# Editing a nanobody against a HicB-like antitoxin

A lone histidine stands among leucine, isoleucine and glutamate side chains on a helix of the target, a HicB-like antitoxin domain-containing protein from Bacillota. This helix and the neighboring strands and loops form the site for a 125-residue nanobody.

Target sequence: MKKDCYVYPAIFTYEDDGISVEFPDLPGCLTCADTTEEAIKMAKEALGLHLYGIEEENETLPVASNIRDLSLEKNQIPILIDIEF

Starting nanobody: EVQLLESGGGEVQPGGSLRLSCAASGFTLSDYYMSWYRQAPGKQREWVSTIISKGSTSYAESVKGRFTISRDNAKNTLYLQMSSLRAEDTAVYYCAKTEDDRRYAFSIGTALQYWGQGTLVTVKP

All structures and binding outcomes here are computed predictions, not measurements. Residues are numbered sequentially along each chain, not by an antibody scheme. Every edit is made to the nanobody, on the best design so far, called the current lead.

## Trial 1: Ile52Met

Ile52, in the binder's CDR2, has no stable contact with the target. By the model's reckoning, the Ile52Met variant is a stronger binder than the starting design, and it becomes the current lead.

Met52 rests against target Leu30, while binder Ser58 gains contact with the same leucine and a hydrogen bond to target Glu22. The longer, unbranched side chain probably reaches a surface that isoleucine cannot.

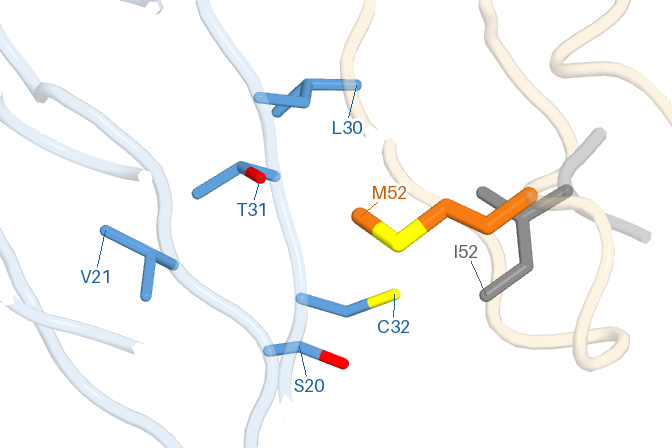
Ile52Met, with the old side chain in gray, the new one in orange, and target residues including Ser20, Leu30 and Cys32 in blue. Dashes in these pictures mark polar contacts in a single prediction; the text follows the consensus of the predictions, so the two can differ.

## Trial 2: Ser107Leu + Ile108Gln

In CDR3, Ser107 hydrogen-bonds to the backbone of target Pro27 and touches Gly28, while binder Ile108 lies against target His50, Gly53 and Ile54. Scoring places the double edit about level with the current lead in predicted binding, so it is not kept.

Leu107 meets target Leu49, and Gln108 retains target Gly53 and Ile54. New nonpolar contact may offset the lost hydrogen bond.

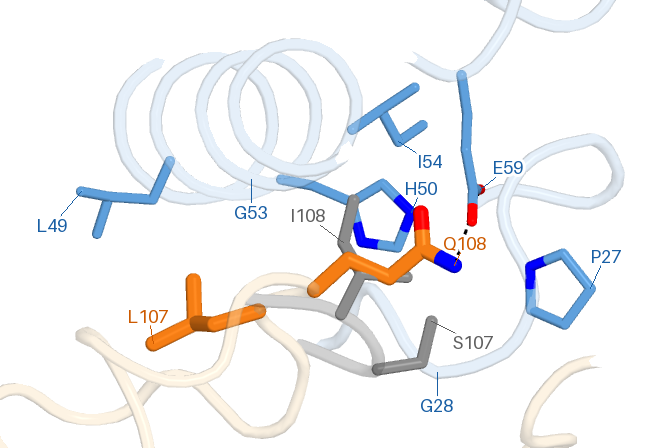
Ser107Leu + Ile108Gln beside target Pro27, Gly28, Leu49, His50, Gly53 and Ile54.

## Trial 3: Arg103Gln + Ile108Asp

Arg103 of CDR3 makes a backbone hydrogen bond to target Thr31, touches Met42 and forms a salt bridge with Glu45. Binder Ile108 lies on the target helix. The binder bearing both edits is predicted to stick less well than the current lead and is set aside.

Both new residues only graze the target, and binder Ala105 loses its backbone hydrogen bond with target Leu30. Placing aspartate near target Glu57 may add repulsion, though the two edits' effects cannot be separated.

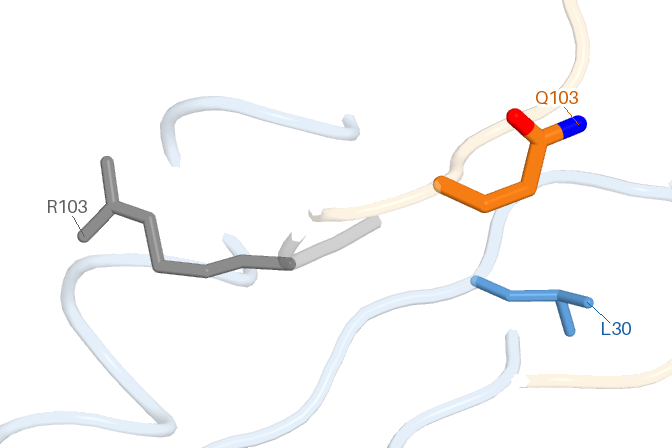
Arg103Gln near target Leu30, with the old binder overlaid on the new pose.

## Trial 4: Tyr104Arg

Tyr104 of CDR3 contacts target Thr31, Glu45, Ala46 and Leu49. With arginine there, the binder is expected to bind much as before, and the current lead stays.

Arg104 only brushes the target, but the pose shifts. Binder Ala105 moves onto target Glu45 and Ala46, and binder Phe106 takes over the backbone pairing with target Leu30. This rearrangement seems to compensate for the missing ring.

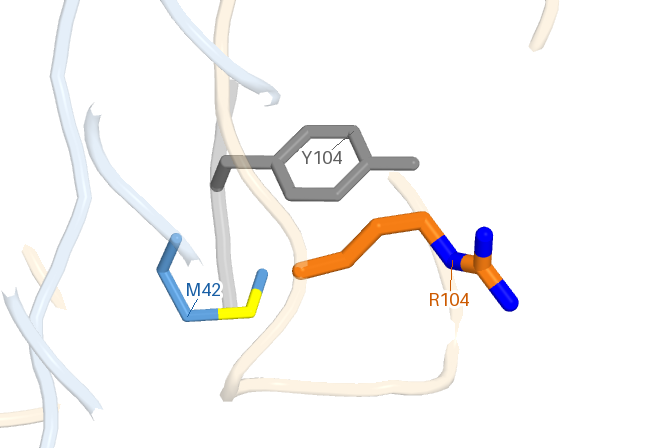
Tyr104Arg near target Met42, with the old binder overlaid on the new pose.

## Trial 5: Ser58Arg + Arg103Asn

Ser58 of CDR2 contacts target Glu22 and Leu30, while Arg103 engages target Thr31, Met42 and Glu45. Against the current lead, the pair of edits is predicted to leave binding about unchanged, and neither is kept.

Asn103 gives up the old contacts, but salt bridges form from binder Arg58 to target Glu22 and from binder Arg102 to target Glu38. Gains and losses plausibly cancel.

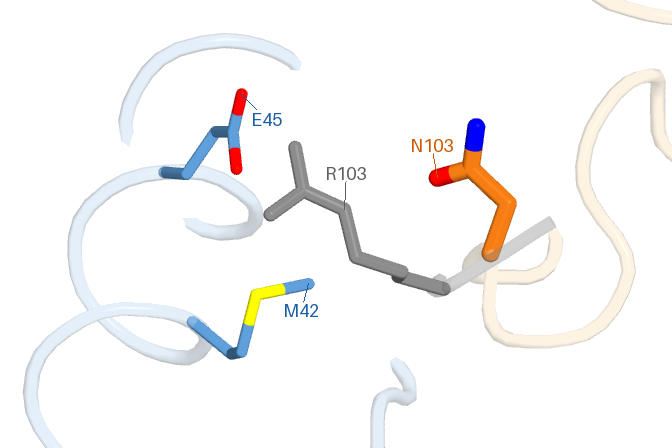
Arg103Asn with target Met42 and Glu45.

## Trial 6: Met52Leu + Asp100Pro

Met52 touches target Leu30, whereas Asp100 of CDR3 has no lasting target contact. In the model, this mutant looks like a step backward and is dropped.

No reliable pose emerges, so contacts cannot explain the result. Proline may distort CDR3, or leucine may fit less well than methionine.

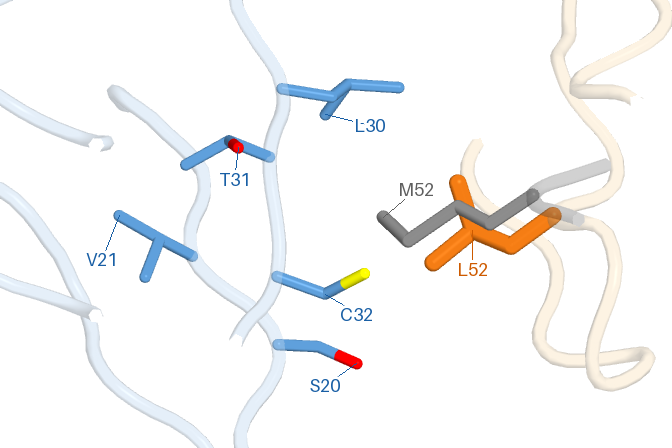
Met52Leu with target Ser20, Val21, Leu30, Thr31 and Cys32.

## Trial 7: Phe106Tyr

Phe106 of CDR3 pairs its backbone with target Gly28 and leans on Leu49 and His50. By the model's reckoning, the tyrosine variant is about as good a binder as the current lead, which stays.

Tyr106 keeps only the contact with target Leu49. The added hydroxyl finds no evident partner, and the contacts do not explain why the losses cost so little.

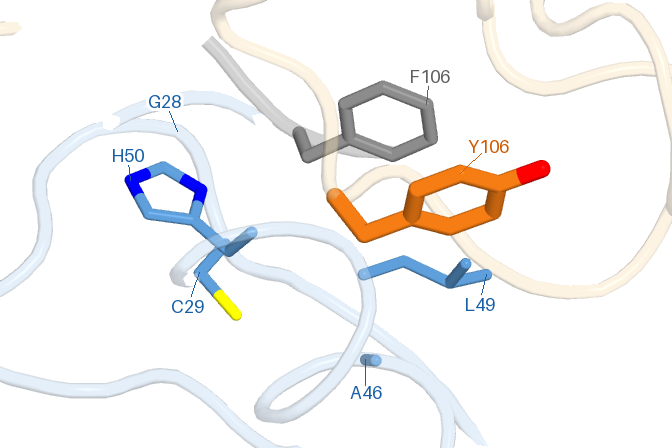
Phe106Tyr among target Gly28, Cys29, Ala46, Leu49 and His50.

## Trial 8: Ile108Thr + Thr110Tyr

Ile108 covers target His50, Gly53 and Ile54, and its CDR3 neighbor Thr110 just reaches target Glu57. Computed binding puts this variant roughly level with the current lead, so it is not carried forward.

Thr108 retains target His50 and Tyr110 meets target Gly53, while binder Tyr104 loses target Thr31 and Leu49. The new ring may replace some of the packing that isoleucine supplied.

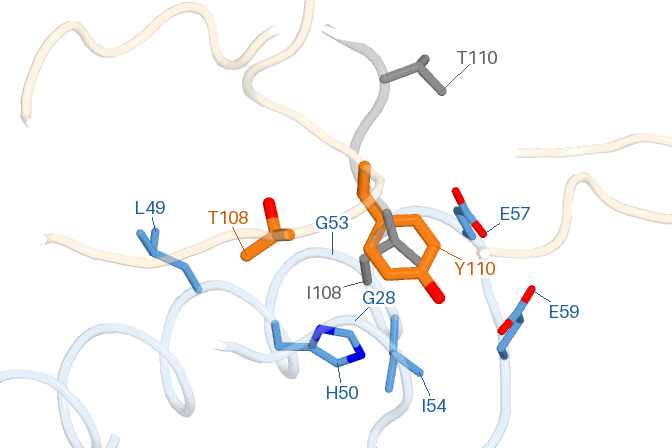
Ile108Thr + Thr110Tyr near target His50, Gly53, Ile54 and Glu57, with the old binder overlaid on the new pose.

## Trial 9: Ser58His

Ser58 hydrogen-bonds to target Glu22 and touches Leu30. The binder bearing histidine here is predicted to stick about as well as the current lead, and serine stays.

His58 keeps the leucine contact without the hydrogen bond, which suggests that this bond contributes little.

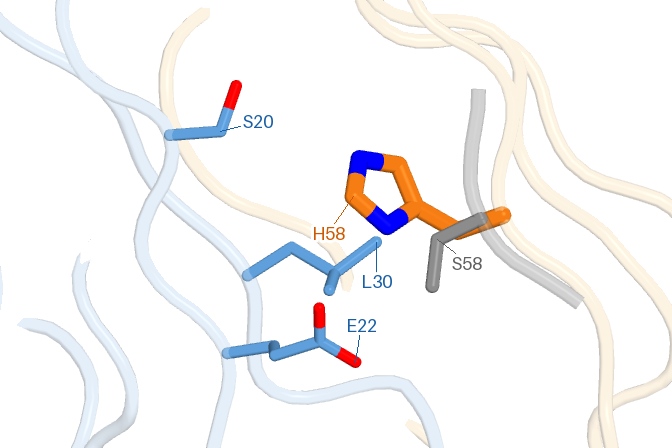
Ser58His beside target Ser20, Glu22 and Leu30.

## Trial 10: Ser107Glu

Ser107 contacts the target loop at Pro27 and Gly28. With glutamate in its place, the binder is modelled to bind about as readily as before, and the edit is not kept.

Glu107 lies against target His50 instead, and binder Arg103 loses target Met42. As with leucine earlier, position 107 appears able to trade one partner for another.

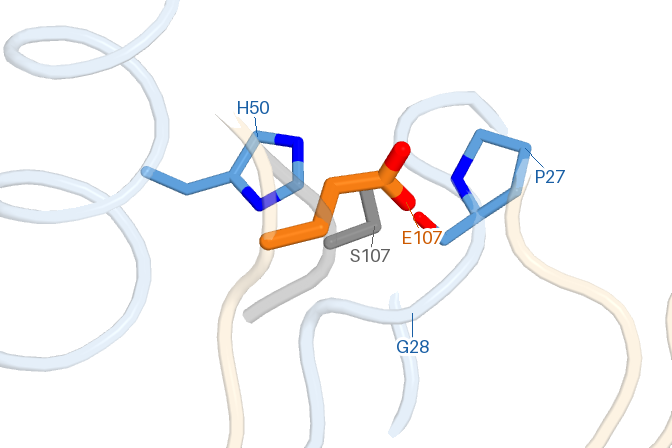
Ser107Glu with target Pro27, Gly28 and His50.

## Trial 11: Arg102Ser + Phe106Val

Arg102 of CDR3 has no persistent target contact, while Phe106 engages target Gly28, Leu49 and His50. Against the current lead, these edits are predicted to make a far better binder, and both are carried forward.

Val106 nestles against target Ala46, Leu49 and His50, while Ser102 has no steady partner. Binder Met52 gains target Cys32, and binder Thr110 hydrogen-bonds to target Glu56. A smaller residue at 106 may seat the loop better in this pose, or removing arginine may change the loop's shape. Neither edit can take sole credit.

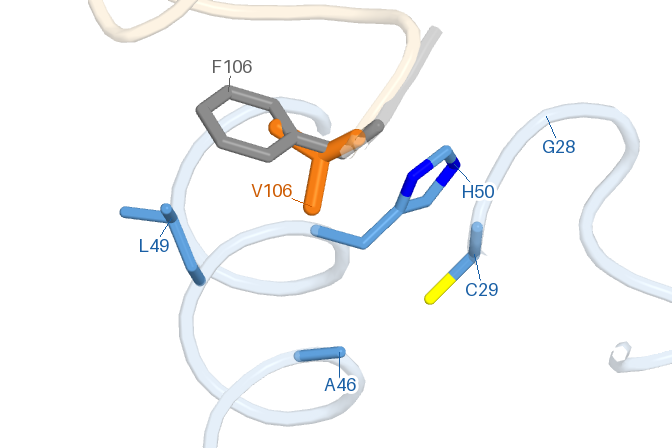
Phe106Val among target Gly28, Cys29, Ala46, Leu49 and His50.

## Trial 12: Val106Phe + Gly109Arg

Val106 sits on target Ala46, Leu49 and His50, and Gly109 of CDR3 skims target Gly53, Glu56 and Glu57. In the prediction, this mutant looks like an improvement, and it becomes the current lead.

The pose shifts. Arg109 stretches across target His50, Gly53 and Ile54 and forms salt bridges with Glu57 and Glu59. The restored Phe106 pairs its backbone with target Leu30, while binder Arg103 releases target Thr31 and Met42. Arginine probably suits this patch because its aliphatic stem can cover the helix while its charged tip meets the acids, although this trial does not isolate it.

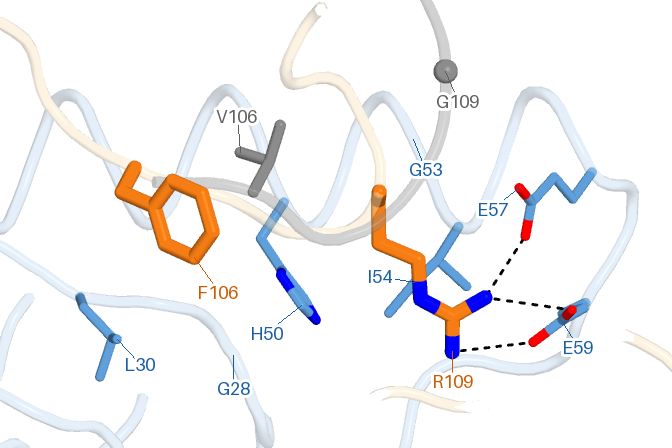
Val106Phe + Gly109Arg near target Leu30, His50, Glu57 and Glu59, with the old binder overlaid on the new pose.

## Trial 13: Thr110Phe

Thr110 now makes only glancing contact with target Leu49, Tyr52 and Gly53. By the model's reckoning, the phenylalanine variant is a weaker binder than the current lead, so threonine stays.

Phe110 does settle against target Leu49 and Tyr52, so the contacts do not explain the decline. Tyrosine was tolerated here in an earlier double edit, and any penalty for bulk may be particular to the shifted pose.

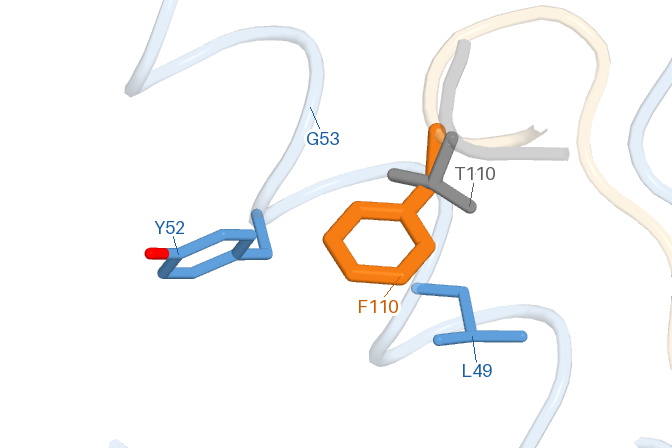
Thr110Phe beside target Leu49, Tyr52 and Gly53.

## Trial 14: Ala105Met + Thr110Leu

Ala105 of CDR3 fits against target Glu45 and Ala46, and Thr110 lies lightly on the same target helix. Scoring places the variant's predicted binding below that of the current lead, and it is dropped.

Met105 keeps alanine's partners, Leu110 touches target Leu49, and further contacts appear elsewhere. Larger side chains may strain the loop's fit, but either edit could be responsible.

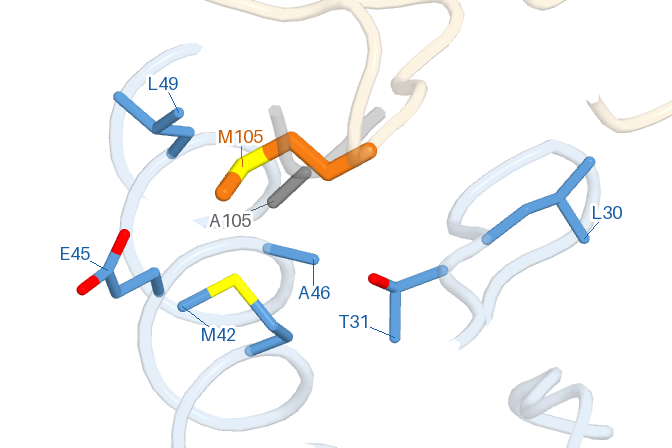
Ala105Met among target Leu30, Thr31, Met42, Glu45, Ala46 and Leu49.

## Trial 15: Arg109Glu

Arg109 covers the target helix and pairs with target Glu57 and Glu59. The binder bearing glutamate here is predicted to stick far less well than the current lead, and arginine stays.

Glu109 holds no stable contact, probably because the target's glutamates repel it. Binder Lys54 also exchanges its salt bridge with target Asp34 for a hydrogen bond to target Ser20.

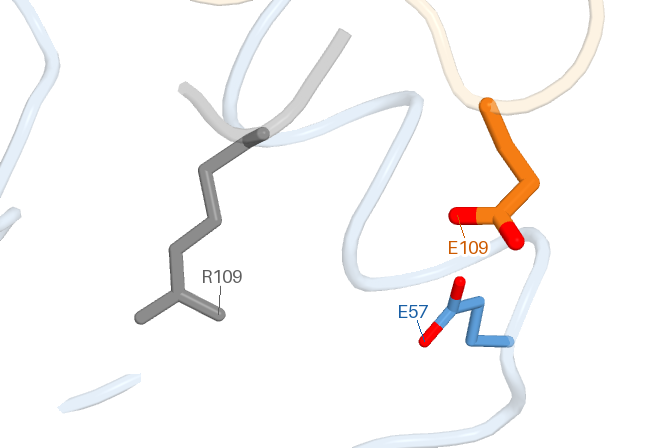
Arg109Glu near target Glu57, with the old binder overlaid on the new pose.

## Trial 16: Arg109Asn

A short, neutral side chain replaces the same arginine, which spans target His50, Gly53, Ile54, Glu57 and Glu59. The binder is now expected to bind far less readily than the current lead, and the edit is dropped.

Asn109 hydrogen-bonds to target His50 and touches Gly53, but makes no salt bridge. Since a neutral residue also fares badly, arginine's reach and positive charge both seem likely to matter.

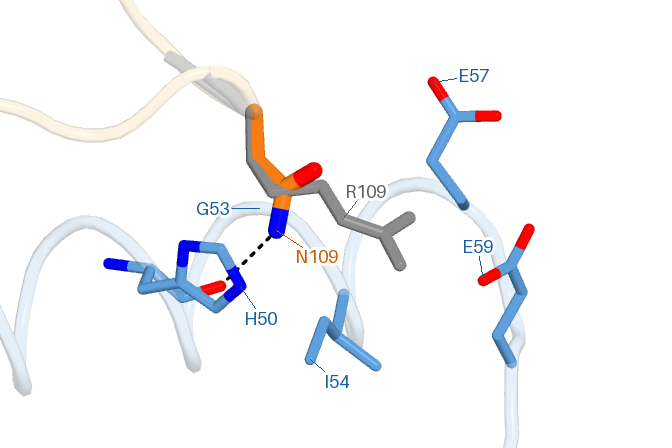
Arg109Asn with target His50, Gly53, Ile54, Glu57 and Glu59.

## Trial 17: Met52Leu + Thr98Glu

Met52 rests on target Ser20 and Leu30, while Thr98 of CDR3 has no regular target partner. In the model, this mutant looks like a step backward, and the current lead stays.

Leu52 touches target Cys32 instead, and Glu98 finds no steady contact. Both variants containing Leu52 rank lower, which hints at a preference for methionine, but each carries a second edit.

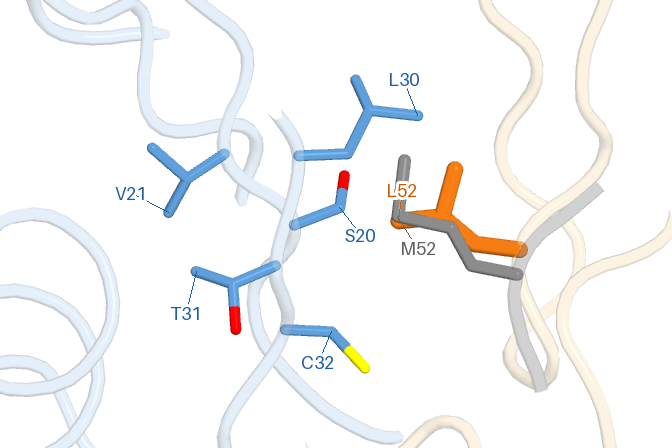
Met52Leu beside target Ser20, Val21, Leu30, Thr31 and Cys32.

## The final design: Ile52Met + Arg102Ser + Gly109Arg

The best design overall comes from trial 12 and is predicted to bind far better than the start, with a confidently modelled interface.

Final nanobody: EVQLLESGGGEVQPGGSLRLSCAASGFTLSDYYMSWYRQAPGKQREWVSTIMSKGSTSYAESVKGRFTISRDNAKNTLYLQMSSLRAEDTAVYYCAKTEDDSRYAFSIRTALQYWGQGTLVTVKP

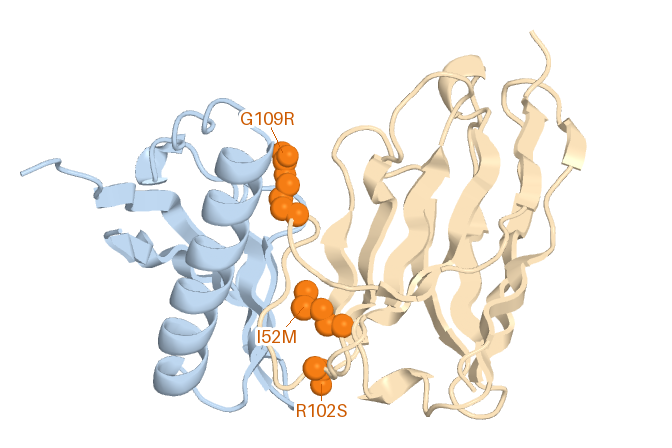
The whole final complex, with the target in pale blue, the binder in pale orange and side chains that differ from the start as orange spheres.

## What this target wants from a binder

The predictions most clearly favor a long, positively charged side chain at binder position 109, where arginine crosses target His50, Gly53 and Ile54 to reach Glu57 and Glu59. On the strands, they favor flexible, nonpolar methionine at binder position 52, which joins binder Thr50, Ser58 and Phe106 around target Leu30.

Between these patches, the backbones of binder Phe106 and Ile108 pair with target Leu30 and Gly28, and framework Trp47 covers target Pro27 and Gly28. Binder Ser102 belongs to the favored design, though its own contribution is untested. Binder positions 58, 104, 106 and 107 accept some substitution, at least in the earlier pose.

The predictions argue against an acidic or short neutral residue at binder position 109 and, in the final pose, a bulky one at 110. Evidence from paired edits also cautions, less firmly, against Leu52, Met105 and Asp108 in the binder. Added contact alone does not ensure better predicted binding, and the favored design keeps small residues at 105 and 110 while matching charge to the acidic end of the target helix.